# Changing a nanobody against RusA

Target, crossover junction endodeoxyribonuclease RusA: METVRLELPIPPLVNHYWRHITIKGTPRTLISARGRDFRKNVMQIVGDEKKALKIDSRVKVNVVVCPPDRRKRDIDGYLKALLDSLTHAGVWLDDEQVDSIYITRGEVVKGGKAVVEILPMEV

Starting nanobody (numbered sequentially, like the target): QVQLQESGGGLVQPGGSLRLSCAASGSISGFSTVGWYRQAPGKQRELVAAIYIPFFIQYADSVKGRFTISRDNAKNTVYLQMNSLKPEDTAVYYCTAFNMRRAKDYWGQGTQVTVSS

Here is the predicted structure of the unmutated complex.
Amino acid sequence: METVRLELPIPPLVNHYWRHITIKGTPRTLISARGRDFRKNVMQIVGDEKKALKIDSRVKVNVVVCPPDRRKRDIDGYLKALLDSLTHAGVWLDDEQVDSIYITRGEVVKGGKAVVEILPMEV
Amino acid sequence: QVQLQESGGGLVQPGGSLRLSCAASGSISGFSTVGWYRQAPGKQRELVAAIYIPFFIQYADSVKGRFTISRDNAKNTVYLQMNSLKPEDTAVYYCTAFNMRRAKDYWGQGTQVTVSS
């Protein structure tokens, strides 16, 4: 496979991506409004750049997250929304395919952003 | 802002060798990806070789075994050693680097490589 690079909006943190509610006494986990908006934006970008590749091999993912301000945020908190939305957009088949993740906090950027590189696993 | 400047291009006979250099105006130790692309007349720009952090090196299939990418962070320079050159390698070669702190790509202006009798 060739390497893939995508520039995305900053993912919501995991606690803002899911919504936990109860329906008829049964706990349910649903995607939040922020999560739906992020999925939509990722899907549009992936579609516009023709990156819905349905990659079926094992992959390594490098991520740079540039936050919108200096507020404290756990760096691993971006990963669930990011991986889920890439799966939903059809970049790969299942995020279980991801064997390695390298994530780095970048400089503050107005509005925030993320850059994702998807690489083949080493043989 | 970092500027990239390629050198070492030129005219060479088939089977010959060239070494391209890409000098950065600043430190490249913070660059997660450095690489070389090429563009032949009438064709799209294509990846030749790249180094990704932490240890992944990628080559285009057409150059595997003939080309070697390296980086020297102390000299702020990226190299492309090109051996066993073929007429099909004729192109403008561009150096590129991704600055991880700024999440921004930088490109050189390119250097011409011509492989001809």

All structures here are modeled, so read every effect on binding as a prediction, not a measurement.

## T33->V + F98->L

Can this variant out-bind the template, the best design so far?

Prediction: No, it falls short. Nanobody T33 hydrogen-bonds to target E117, and nanobody F98 packs against target R5 and V115. Valine lacks the hydroxyl and leucine the ring; either loss could matter, but the variant yields no reliable pose.

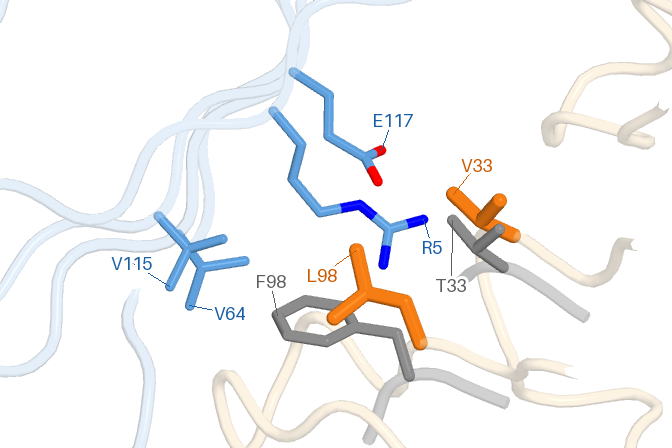
T33->V + F98->L near target R5, V115 and E117, with old side chains gray, new ones orange and target residues blue. Here and below, any dashes link polar atoms that lie close in one sampled model; some don't hold up in repeat predictions, and the text doesn't count them.

## F55->W + F98->H

Would this variant outcompete the template for RusA?

Prediction: No, plausibly it would lose. F55 in CDR2 has no lasting contact, while F98 in CDR3 lies against target R5 and V115. Smaller, polar histidine may suit that patch poorly, though the placement is too uncertain to tell.

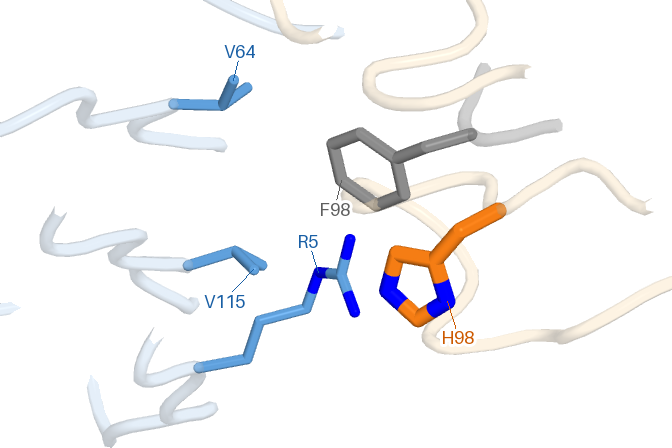
F98->H near target R5, V64 and V115.

## Y52->K + R102->N

Is binding diminished in this variant?

Prediction: Yes, diminished. Nanobody R102 only grazes the target, but Y52 hydrogen-bonds to target T3 and packs against T3, E117 and L119. Losing that ring is the likelier cause, although no dependable pose emerges.

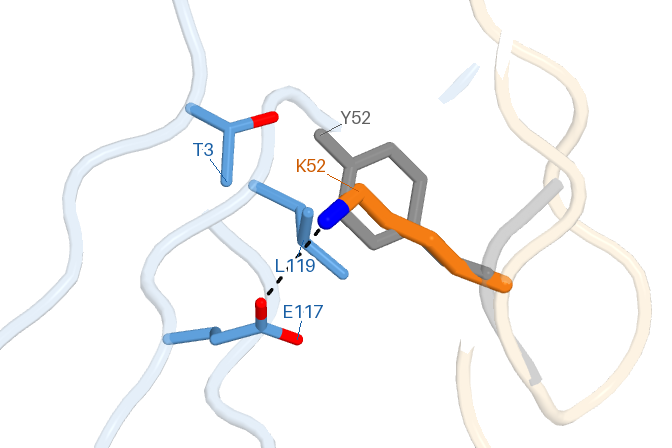
Y52->K near target T3, E117 and L119.

## F56->T + Q58->I

Can this CDR2 variant out-bind the template?

Prediction: Yes, it can. F56 packed against target L119 and P120. Threonine keeps L119 and adds a hydrogen bond to target K60, while isoleucine, replacing a glutamine that hardly made contact, takes over P120. This division of labor may outweigh nanobody R101's lost salt bridge to target E107. Both changes enter the template.

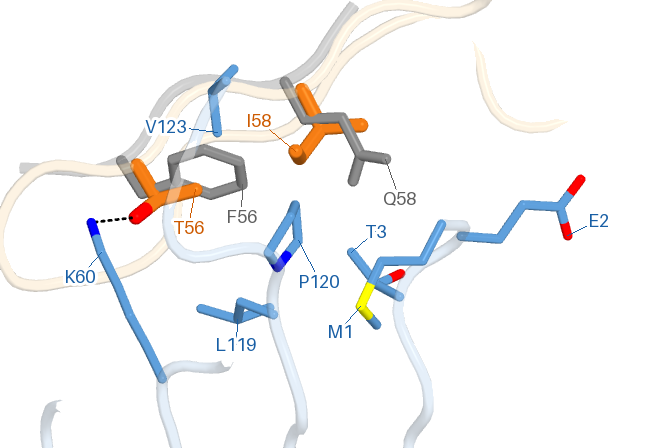
F56->T + Q58->I near target K60, L119 and P120.

## I53->Y + I58->M

Would this variant outcompete the template?

Prediction: Plausibly not; they look evenly matched. Tyrosine preserves I53's backbone hydrogen bond to target N62 and its packing on target Y102. Methionine keeps target P120 and reaches T3, but nanobody T56 slips off target L119. The template stays.

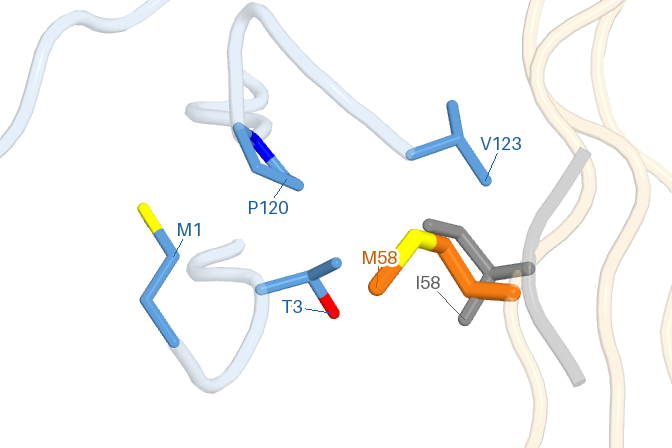
I58->M near target T3 and P120.

## T56->A + R102->H

Does this variant lose binding?

Prediction: Yes, greatly, and no trustworthy pose remains. Alanine cannot make T56's hydrogen bond to target K60 and offers less surface to L119. Nanobody R102 only brushes target E107 here, so position 56 is the stronger suspect.

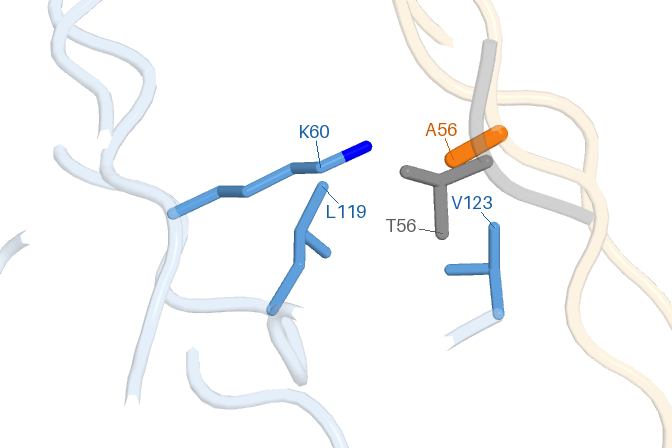
T56->A near target K60 and L119.

## I53->L + P54->F

Can this variant out-bind the template?

Prediction: No, it falls far short. I53 contacts target N62 and Y102, while P54 merely skims Y102. Exchanging rigid proline for bulky phenylalanine could distort CDR2, but without a credible pose neither change can be singled out.

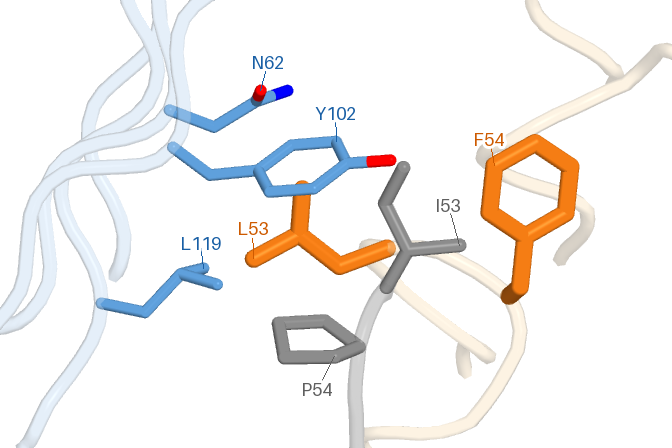
I53->L + P54->F near target N62 and Y102.

## T33->R + P54->V

Would this variant outcompete the template?

Prediction: No, plausibly it would lose. Arginine in CDR1 turns the hydrogen bond with target E117 into a salt bridge, but brings positive charge near target R5. Valine packs on target Y102, while nanobody I53 loses its backbone bond to target N62. Repulsion and the lost bond may cancel the gains.

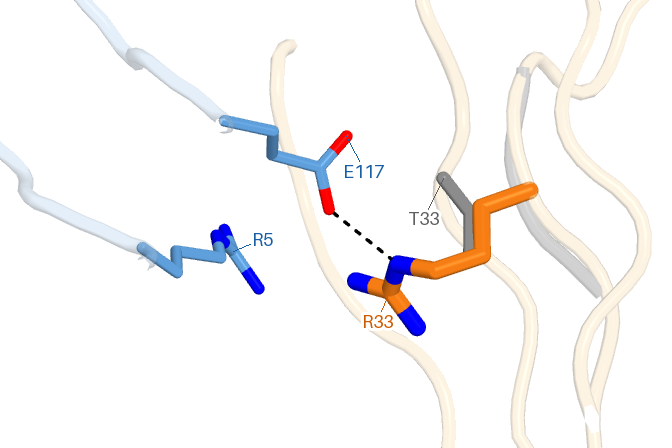
T33->R near target R5 and E117.

## A103->V

Is binding diminished in this variant?

Prediction: No; it is enhanced. In CDR3, alanine's backbone hydrogen bond to target K113 gives way to valine packing against K113 and V115. The larger nonpolar side chain apparently repays that loss, along with nanobody T33's bond to target E117 and nanobody F98's contacts with target V64 and V115. V103 joins the template.

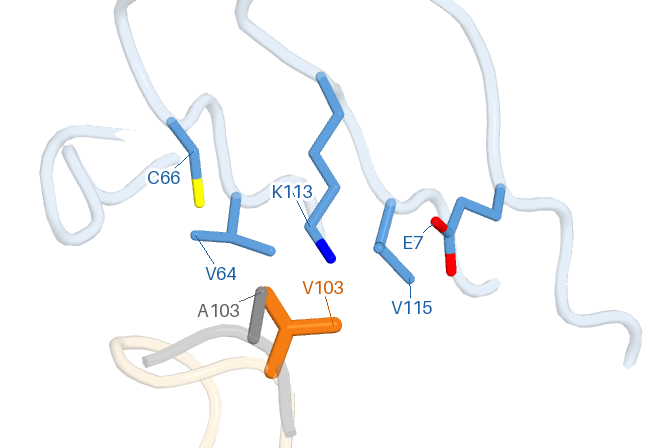
A103->V near target K113 and V115.

## T33->S + F55->D

Can this variant out-bind the template?

Prediction: Yes, it can. F55 scarcely reached target K60, whereas aspartate forms a salt bridge with it. T33 was by now only grazing target E117, and serine makes no lasting contact. The charge pair is the likely benefit, though it is not tested alone. Both changes carry forward.

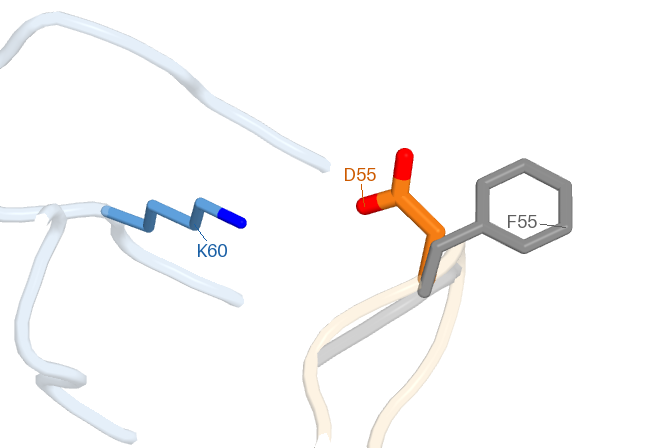
F55->D near target K60.

## D105->E

Would this variant outcompete the template?

Prediction: No, plausibly it would lose heavily. Glutamate keeps the salt bridge to target R5, yet nanobody R101 loses its backbone bond to target E107, and nanobody M100 leaves target T104 while gaining V115. The longer side chain seems to push CDR3 out of position.

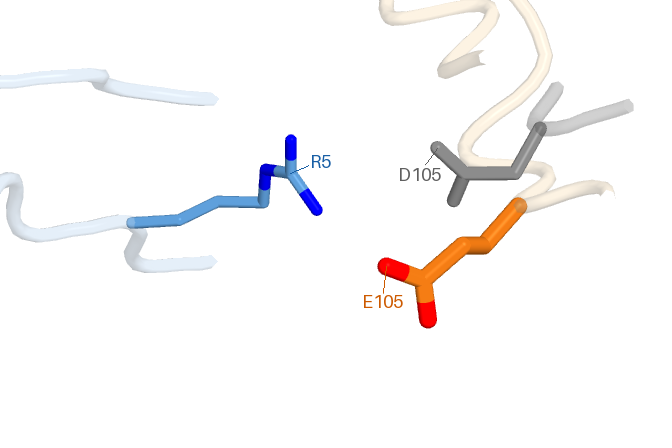
D105->E near target R5.

## I58->L + R102->M

Does binding weaken in this variant?

Prediction: Yes, sharply. Leucine still packs on target P120. In the current template, however, nanobody R102 packs against target E107 and forms a salt bridge with it. Neutral methionine does neither, which probably explains the drop.

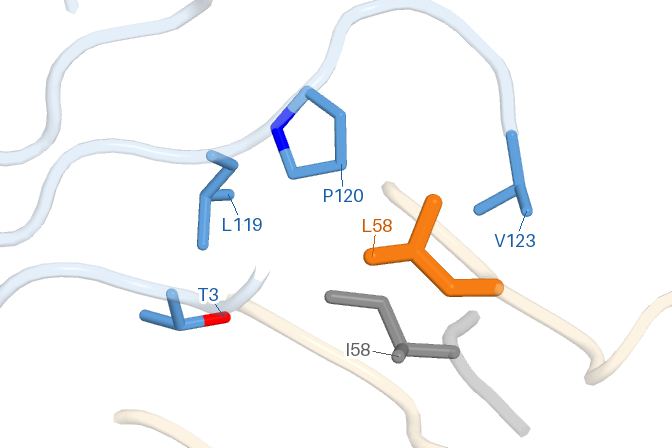
I58->L near target L119 and P120.

## I53->Q + D105->E

Can this variant out-bind the template?

Prediction: No, it falls far short. Glutamine retains the contacts with target N62 and Y102, and glutamate still pairs with target R5. The CDR3 contacts with target T104 and E107 break as they did with D105->E alone, suggesting that change suffices. Nanobody D55 also loses target K60.

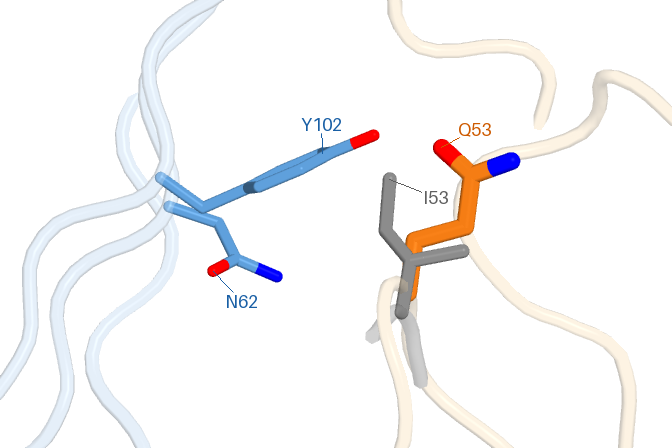
I53->Q near target N62 and Y102.

## R101->Y + D105->N

Would this variant outcompete the template?

Prediction: No, plausibly it would lose by a wide margin. Tyrosine packs against target V64, T104 and G106 but gives up R101's hydrogen bonds to the backbone of target R105 and E107. Uncharged asparagine forfeits the salt bridge to target R5, and nanobody D55 loses K60. The added packing seems a poor substitute for these polar links.

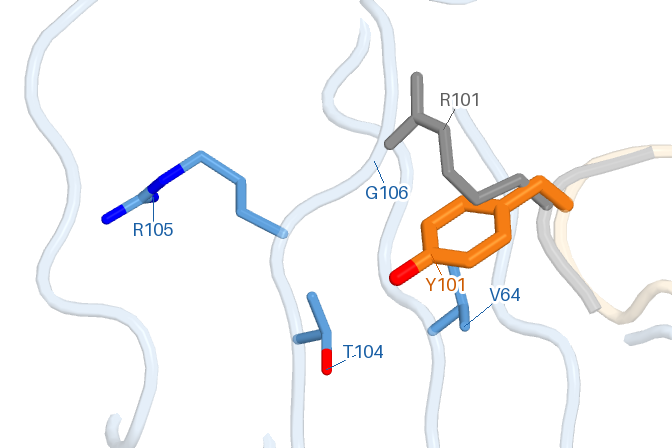
R101->Y near target V64, T104, R105 and G106, with the old binder laid onto the new pose.

## Y52->F + T56->G

Is binding diminished in this variant?

Prediction: Yes, severely. Phenylalanine keeps Y52's packing and extends to target K60, N62 and I118, but glycine loses the K60 hydrogen bond and L119 packing. The nanobody shifts, dropping contacts with target P120, T104 and E107. As with T56->A, removing threonine may loosen an anchor.

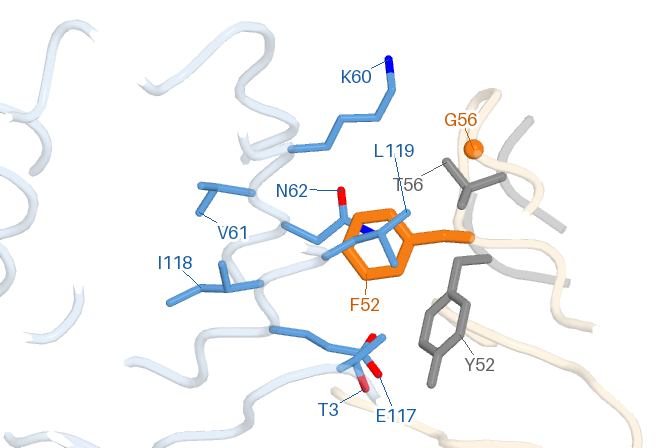
Y52->F + T56->G near target K60, N62, E117 and L119.

## I58->D + R102->A

Can this variant out-bind the template?

Prediction: No, it falls far short. Charged aspartate abandons the nonpolar ring of target P120, and alanine cannot pair with target E107. The nanobody moves, bringing its D61 near the like charge of target E122. Both changes plausibly contribute.

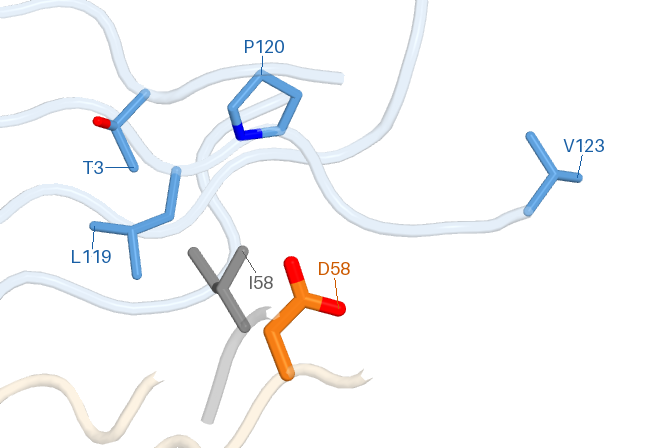
I58->D near target L119 and P120.

## G30->S + P54->G

Would this variant outcompete the template?

Prediction: No, plausibly it would lose. Neither position holds a lasting contact before or after, yet nanobody I53 loses its bond to target N62 and D55 its salt bridge to target K60. Flexible glycine may relax a CDR2 shape that proline supported.

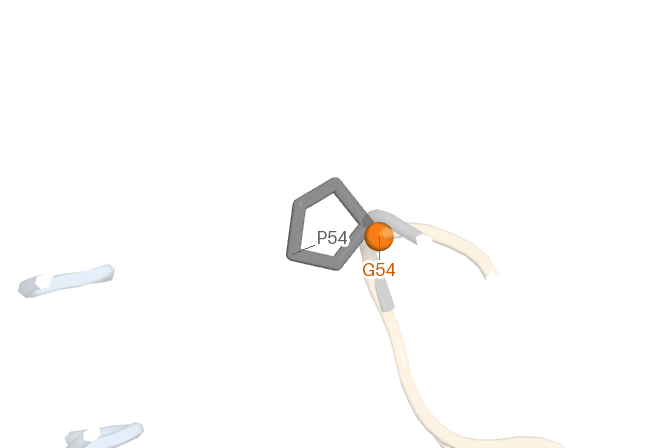
P54->G, with no target residue close enough to be drawn.

## What RusA favors in a binder

The best design overall carries T33->S + F55->D + F56->T + Q58->I + A103->V: QVQLQESGGGLVQPGGSLRLSCAASGSISGFSSVGWYRQAPGKQRELVAAIYIPDTIIYADSVKGRFTISRDNAKNTVYLQMNSLKPEDTAVYYCTAFNMRRVKDYWGQGTQVTVSS

It is predicted to bind far better than the starting nanobody, with moderate confidence in the modeled interface.

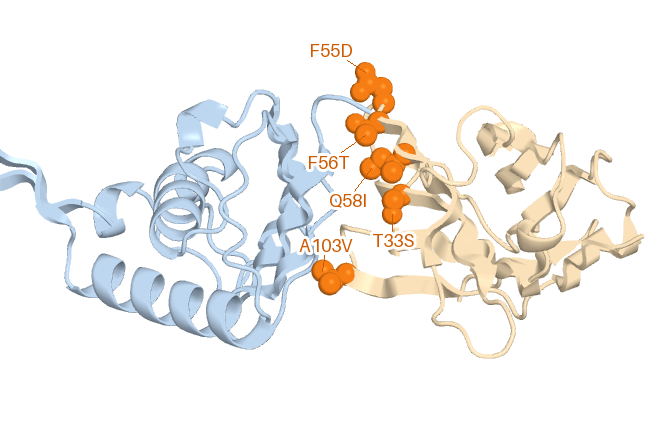
The final complex, with target pale blue, nanobody pale orange and side chains that differ from the start as orange spheres.

The predictions favor nonpolar packing across the target's strands, bordered by matched charges. In CDR2, they favor an aromatic ring at 52 against target T3, E117 and L119, an acid at 55 and threonine at 56 for target K60, and a hydrophobic side chain at 58 for P120. Position 53 bonds to target N62 through its backbone and appears more tolerant, perhaps supported by proline at 54.

In CDR3, they favor F98 against target R5 and E117, M100 over target N62, V64, Y102 and T104, and V103 against target K113 and V115. Arginines at 101 and 102 hold the target loop around E107, while short, acidic D105 meets target R5.

The predictions count against lengthening nanobody D105 and, less certainly because those changes came in pairs, against shrinking T56, replacing P54, F98 or either CDR3 arginine, putting charge at 52 or 58, or placing a positive side chain near target R5.